# A minibinder against the helix-and-loop face of a bacterial response regulator

The binder covers a helical surface of a bacterial response regulator and the loops beside it. Much of this surface is hydrophobic, with acidic side chains at its margins. The binder has 66 residues and meets it with two helices.

Target sequence: MTPKKVLIIDDEVDLVETIRFPLELEGFRVLAAYNGEEGLSQARNEHPDLILLDLMLPKLDGYKVCRLLKFDERYKHIPIFMLTAKTQEKDKILGKETGADEYFTKPFDIDELIAKIKSNLSI

Starting binder: SLTPEQKERRRKLIEKLDILTVFYPQGVPMYERLKKSLSPEEREAFREFLRKVYEKIEETKEEIAQ

A model of the two together, with the target as the first chain:
Amino acid sequence: MTPKKVLIIDDEVDLVETIRFPLELEGFRVLAAYNGEEGLSQARNEHPDLILLDLMLPKLDGYKVCRLLKFDERYKHIPIFMLTAKTQEKDKILGKETGADEYFTKPFDIDELIAKIKSNLSI
Amino acid sequence: SLTPEQKERRRKLIEKLDILTVFYPQGVPMYERLKKSLSPEEREAFREFLRKVYEKIEETKEEIAQ
């Protein structure tokens, strides 16, 4: 049995852990990256089944990470869920051109997030 | 008065606090849903995880107050 692999890209360690722990208990394997460059590297090398991507990352922001992955035929198939702050909800419309598959506004319901991940992965 | 960097840090701390405080009460229903499938070690890890979230909430409040 090979657990589905989720990559979380968010620069706030404490927030990453609030997502990682519940996902691991649900049977997922979880990877974490704490900046856009690390996240992009792990997305390419670790072959995650889904990516949770914070929009506001240092240096290489979430829009750029998403675009670089979705523009690349090797990686465009990986579902990307963007995690956004309330003040950025209007950017959601402008950001759809990045190709992100879903958007969640922080703070979010963890059970809703997990349910959407399972649905997207047909589990 | 605060510098732009200090204002941004304060804003991020307030956002973090909001997220953690919304998350924390979700932990009890999650634990109840999962506990029968968890080993004794996993149950203890879950309790420790929730304790750490609570501690981080308090730490974040203290950082904001400074």

All structures and effects described here are computed, not measured: each complex is predicted and then assessed at its interface. Every change is made in the binder, and each mutant is compared with the best design so far.

## Helix 1 and the flanking charges

The first mutant, p.Ile19Thr with p.Val22Ile and p.Met30Phe, is predicted to weaken binding greatly. Binder Ile19 lies against target Leu15, Lys106 and Pro107, whereas the smaller, polar threonine reaches only Leu15. Ile22 still meets target Pro107, and Phe30 trades target Ile110 for Leu25, Glu26 and Ile114. Lost hydrophobic packing at position 19 is a plausible cause, though the changes cannot be separated.

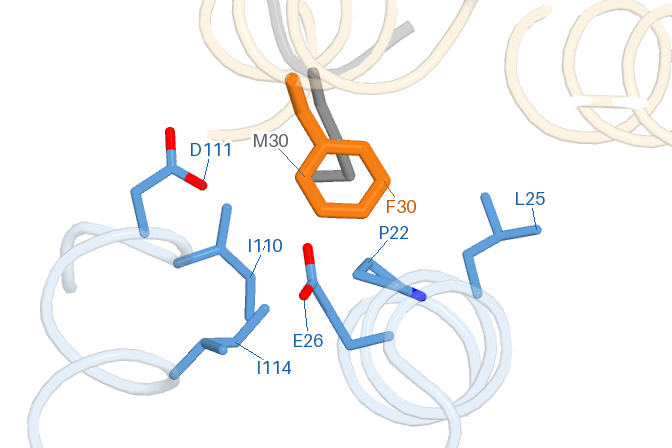
The p.Met30Phe change, with the old side chain gray, the new one orange, and target residues including Pro22, Leu25 and Ile110 blue. In every panel, a dashed line is a polar contact in that particular model; some don't hold up in repeat predictions, and the text doesn't count them.

With p.Asp18Glu, p.Pro40Lys and p.Glu42Lys, predicted binding is about the same. Binder position 18 keeps its charge and its contact with target Pro107, while positions 40 and 42 make no lasting contact before or after. The starting design is retained.

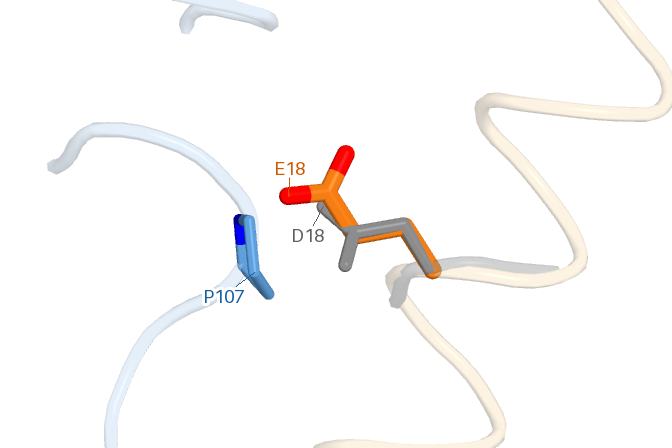
The p.Asp18Glu change beside target Pro107.

Combining p.Arg33Met, p.Phe46Leu and p.Lys56Arg is computed to be highly unfavorable. The mutant cannot be placed reliably on the target, so its contacts are unknown. It gives up the charges that pair with target Asp111 and Asp14 and the ring that rests on target Phe21 and Leu25, any of which may matter.

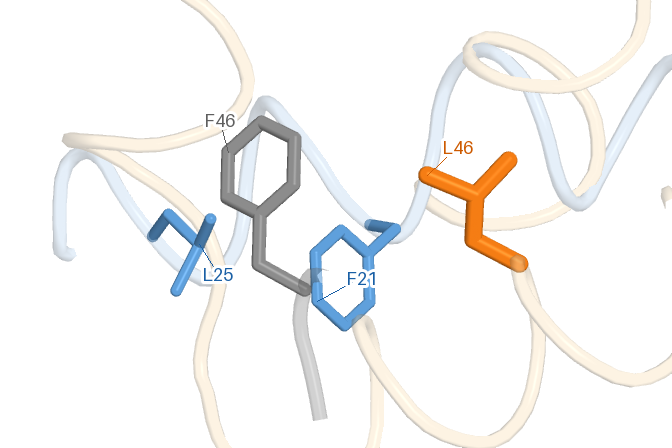
The p.Phe46Leu change, laid onto the earlier design's pose, with target Phe21 and Leu25.

For p.Lys16His, p.Asp18Trp and p.Ala45Tyr, predicted affinity is far lower, and the binding position is again uncertain. A mostly neutral histidine is unlikely to replace the salt bridges from binder Lys16 to target Glu12 and Asp14. The bulky tryptophan and tyrosine may also crowd target Pro107 and Phe21.

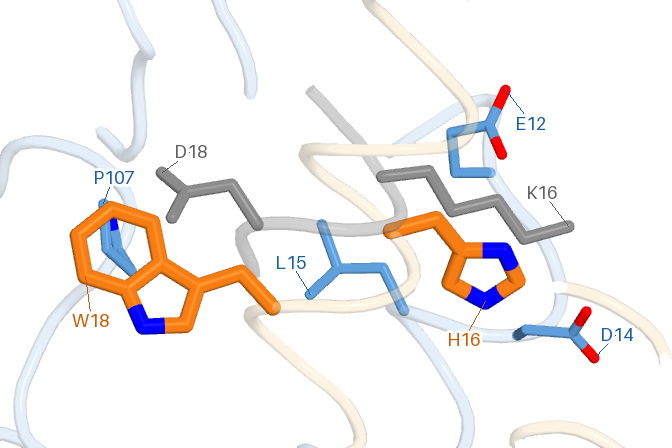
The p.Lys16His and p.Asp18Trp changes with target Glu12, Asp14, Leu15 and Pro107.

## The surface around target Thr18 and Pro107

The pair p.Phe23Trp and p.Pro25Ala is predicted to strengthen binding. Binder Phe23 touches target Thr18, Pro22 and Ile110; tryptophan settles on Thr18 and hydrogen-bonds to its backbone, which a phenyl ring cannot do. Position 25 has no steady contact, but alanine generally suits a helix better than proline, so either change may contribute. Both are carried forward.

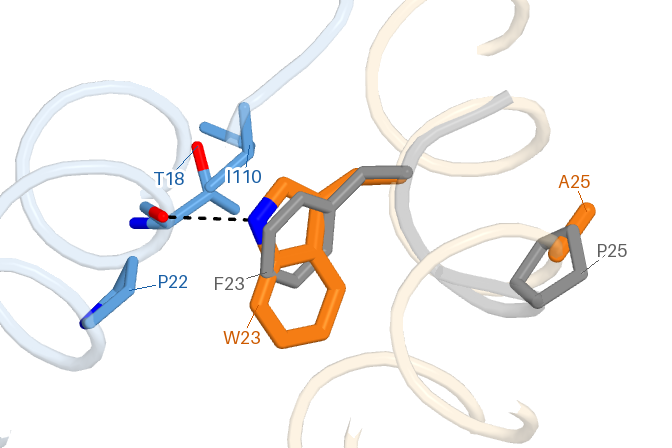
The p.Phe23Trp and p.Pro25Ala changes with target Thr18, Pro22 and Ile110.

When p.Glu15Gln and p.Phe49Val are added, predicted binding is much weaker. On binder helix 2, Phe49 spans target Glu17, Thr18 and Phe21, but the short valine reaches only Phe21. Gln15 sits more firmly on target Ala85 than the glutamate does, which suggests that the cost lies mainly in the reduced coverage at position 49.

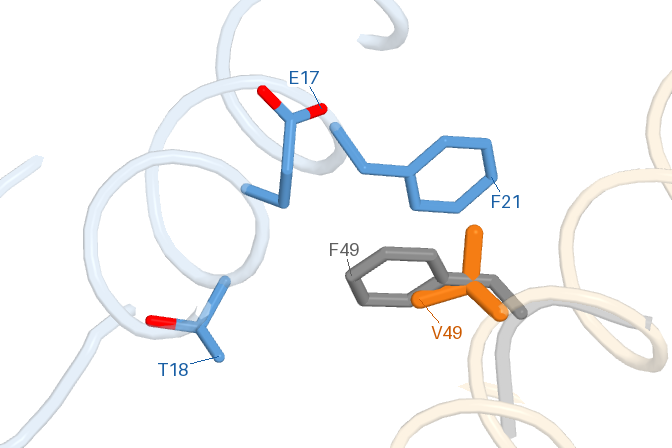
The p.Phe49Val change opposite target Glu17, Thr18 and Phe21.

A mutant carrying p.Val22Tyr and p.Leu38Val has lower predicted affinity. The tyrosine keeps target Pro107 and adds Phe108, but binder Asp18 leaves Pro107. In the binder's loop, Val38 lacks the leucine's faint contact with target Leu25. These small shifts do not clearly explain the result.

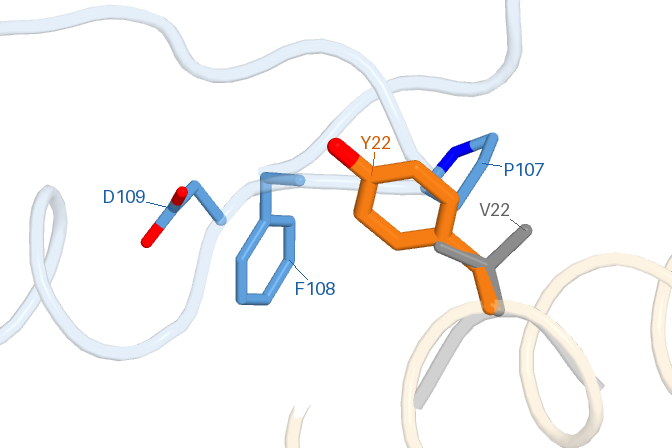
The p.Val22Tyr change near target Pro107, Phe108 and Asp109.

Together, p.Lys16Asn, p.Trp23Gln and p.Gln26Trp are predicted to be very harmful. Asn16 loses the salt bridges to target Glu12 and Asp14, and Gln23 touches target Thr18 without the backbone hydrogen bond. Trp26 bonds to target Asp111 instead of the backbone of Phe108 and Ile110, while binder Arg33 loses its salt bridge to Asp111. The polar losses probably add up.

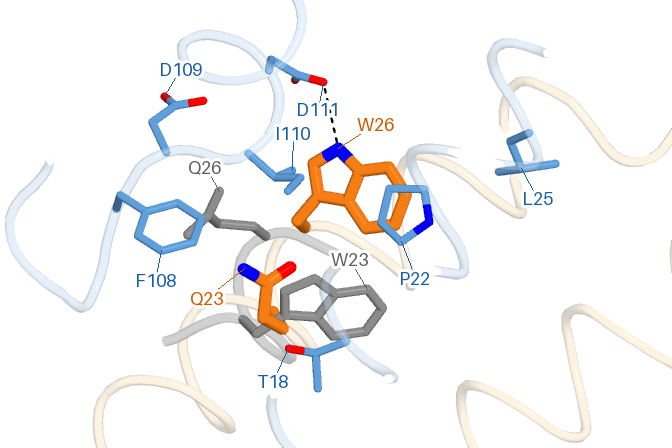
The p.Gln26Trp and p.Trp23Gln changes among target residues including Thr18, Phe108, Ile110 and Asp111.

## Helix 2 and the adjoining contacts

With p.Val28Ile, p.Phe49His and p.Lys56Phe, predicted binding is stronger. Binder His49 retains target Thr18 and Phe21, Phe56 trades a salt bridge for packing against target Asp14 and Glu17, and Ile28 makes no lasting contact. Binder Trp23 loses its bond to target Thr18 but gains contact with target Leu15, Ile19 and Lys106. Broader packing may outweigh the lost polar bonds, although no single change can be credited. All three are carried forward.

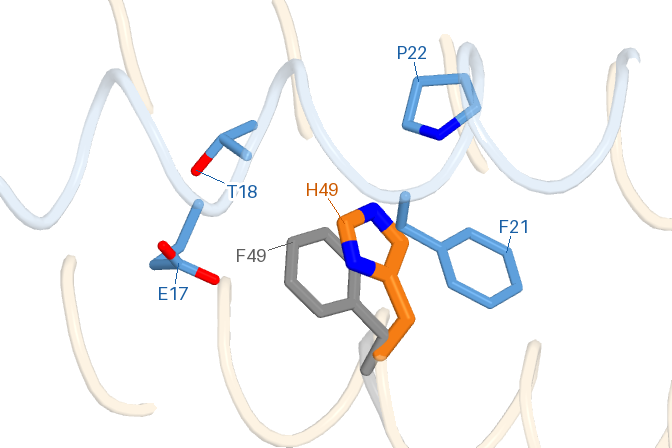
The p.Phe49His change with target Glu17, Thr18, Phe21 and Pro22.

Introducing p.Val22Met and p.Phe46Leu lowers predicted affinity sharply. Met22 stays on target Pro107, but Leu46 holds only target Phe21, where the phenylalanine also covers Leu25. Binder Gln26 and Met30 lose their packing on target Asp109 and Ile110, suggesting a looser fit beyond the changed sites.

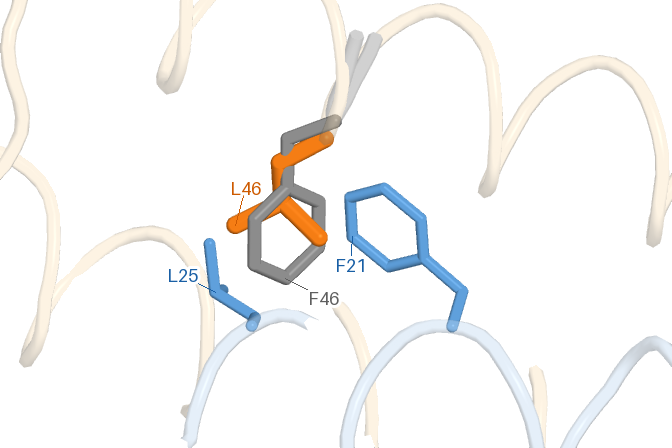
The p.Phe46Leu change beside target Phe21 and Leu25.

The combination of p.Leu38Phe, p.Ala45Gly and p.Phe56Asp is computed to be unfavorable. Asp56 loses target Glu17 and puts a negative charge beside target Asp14, where repulsion is likely. Gly45 only grazes target Phe21 and may destabilize its own helix. Phe38 maintains contact with target Leu25, although binder Glu42 no longer does.

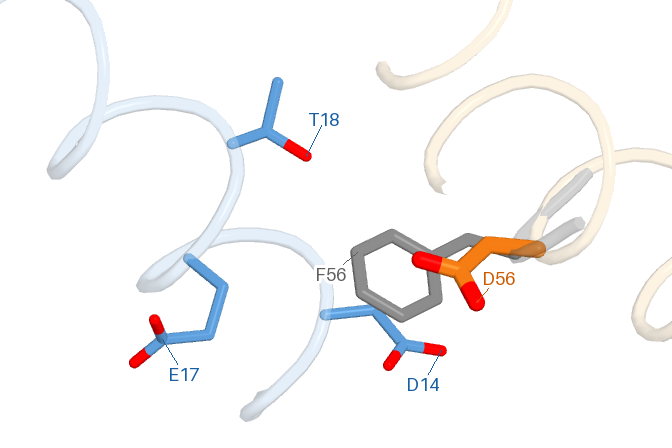
The p.Phe56Asp change near target Asp14, Glu17 and Thr18.

## The target loop around Phe108

The changes p.Gln26Phe and p.Phe46Met are predicted to weaken binding. Phe26 still lies against target Asp109, but has no amide to bond with the backbone of Phe108 and Ile110. Met46, like leucine, fails to reach target Leu25. Either loss could be responsible.

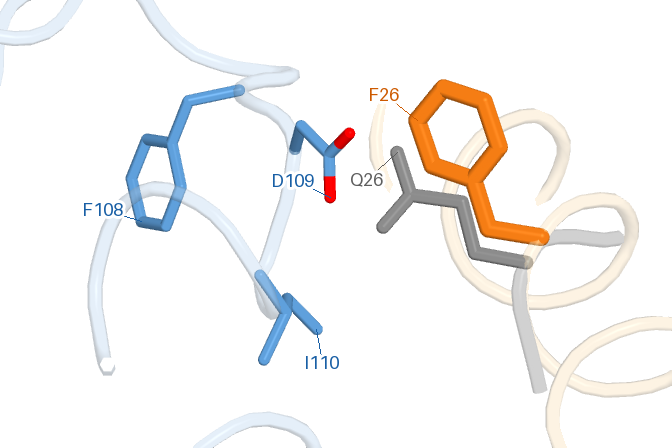
The p.Gln26Phe change with target Phe108, Asp109 and Ile110.

For p.Val22Leu, p.Gln26Val and p.Leu38Val, predicted binding is far weaker. Neither new valine holds a target contact, so the backbone bonds from position 26 disappear. Leu22 moves from target Pro107 to Phe108 and Asp109, and binder Trp23 loses target Leu15, Ile19 and Lys106. Gains elsewhere, including a salt bridge from binder Lys12 to target Asp11, apparently do not compensate.

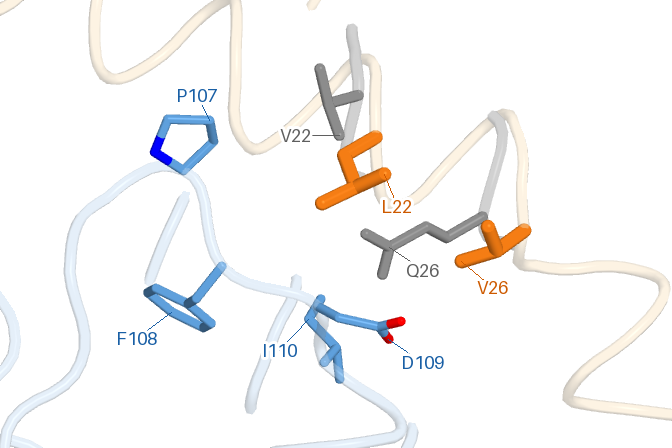
The p.Gln26Val and p.Val22Leu changes along target Pro107 to Ile110.

## The interface rim and the patch at target Leu25

A mutant with p.Arg11Ala and p.Glu15Lys leaves predicted affinity essentially unchanged. Binder position 11 has no steady contact, and position 15 rests on target Ala85 with either charge. The salt bridge from binder Lys12 to target Asp11 appears here too, without evident benefit. The changes are not kept.

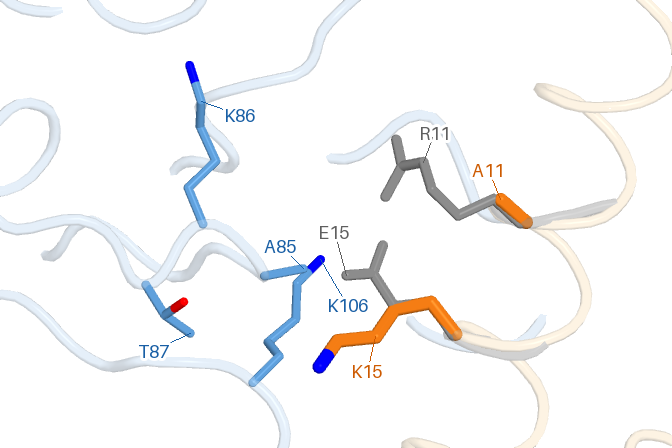
The p.Glu15Lys and p.Arg11Ala changes with target Ala85, Lys86, Thr87 and Lys106.

The pair p.Arg11Lys and p.Glu42Gln is predicted to be harmless, but brings no gain and is not kept. Lys11 stays off the target, and Gln42 merely brushes target Leu25, where the glutamate packs more closely. That contact seems to contribute little.

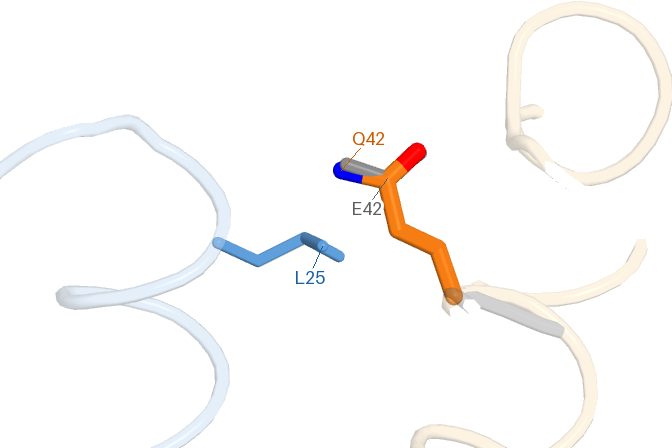
The p.Glu42Gln change beside target Leu25.

Combining p.Phe46Asn with p.His49Leu is computed to be strongly unfavorable. The small, polar Asn46 loses both target Phe21 and Leu25, while Leu49 keeps Phe21 but loses target Thr18. Binder Gln26 and Met30 also lose packing. Reduced coverage of the target's hydrophobic helix face is the likely cause.

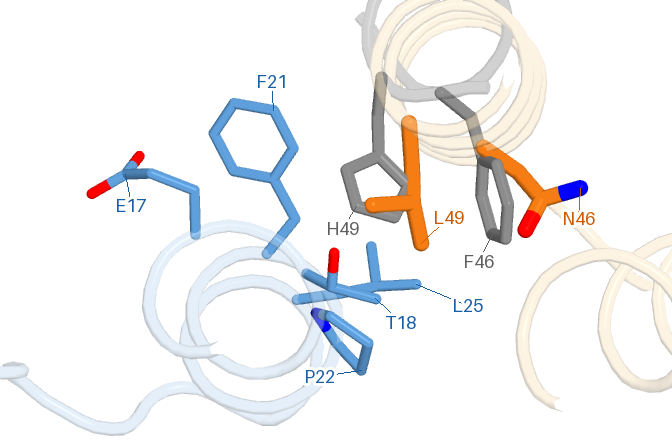
The p.His49Leu and p.Phe46Asn changes facing target residues including Thr18, Phe21 and Leu25.

## The interface as a whole

The best design overall carries p.Phe23Trp, p.Pro25Ala, p.Val28Ile, p.Phe49His and p.Lys56Phe. Its interface is modelled with confidence, and its predicted binding is much stronger than that of the starting design.

Final binder: SLTPEQKERRRKLIEKLDILTVWYAQGIPMYERLKKSLSPEEREAFREHLRKVYEFIEETKEEIAQ

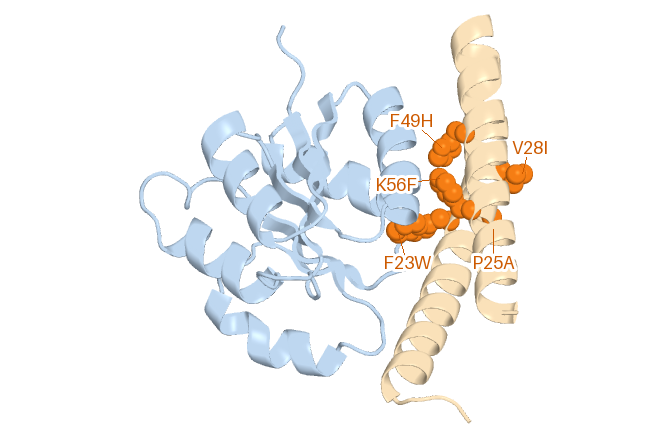
The final complex, with the target pale blue, the binder pale orange, and side chains that differ from the start as orange spheres.

On binder helix 1, the predictions favor a hydrophobic center with polar anchors on either side. In the final design, Trp23 sits between the target's Leu15, Thr18 and Ile19 and its Lys106 to Ile110 segment, bonding to the backbone of Phe108. Binder Ile19 and Val22 cover target Pro107, and the amide of binder Gln26 bonds to the target backbone. Binder Lys16 supplies a positive charge for target Glu12 and Asp14, as Arg33 does for target Asp111.

On helix 2, the predictions favor rings: phenylalanine at 46 to span target Phe21 and Leu25, histidine or phenylalanine at 49 to cover target Thr18 and Phe21, and phenylalanine at 56 against target Asp14 and Glu17. Binder positions 11, 40 and 42 tolerate the substitutions tried, and position 15 accepts either charge.

The predictions argue against non-aromatic residues at 46 or 49, hydrophobic replacements for Gln26, larger residues at 22, loss of the charge at 16, and an acid at 56. Because every mutant combines changes, each of these preferences remains an inference.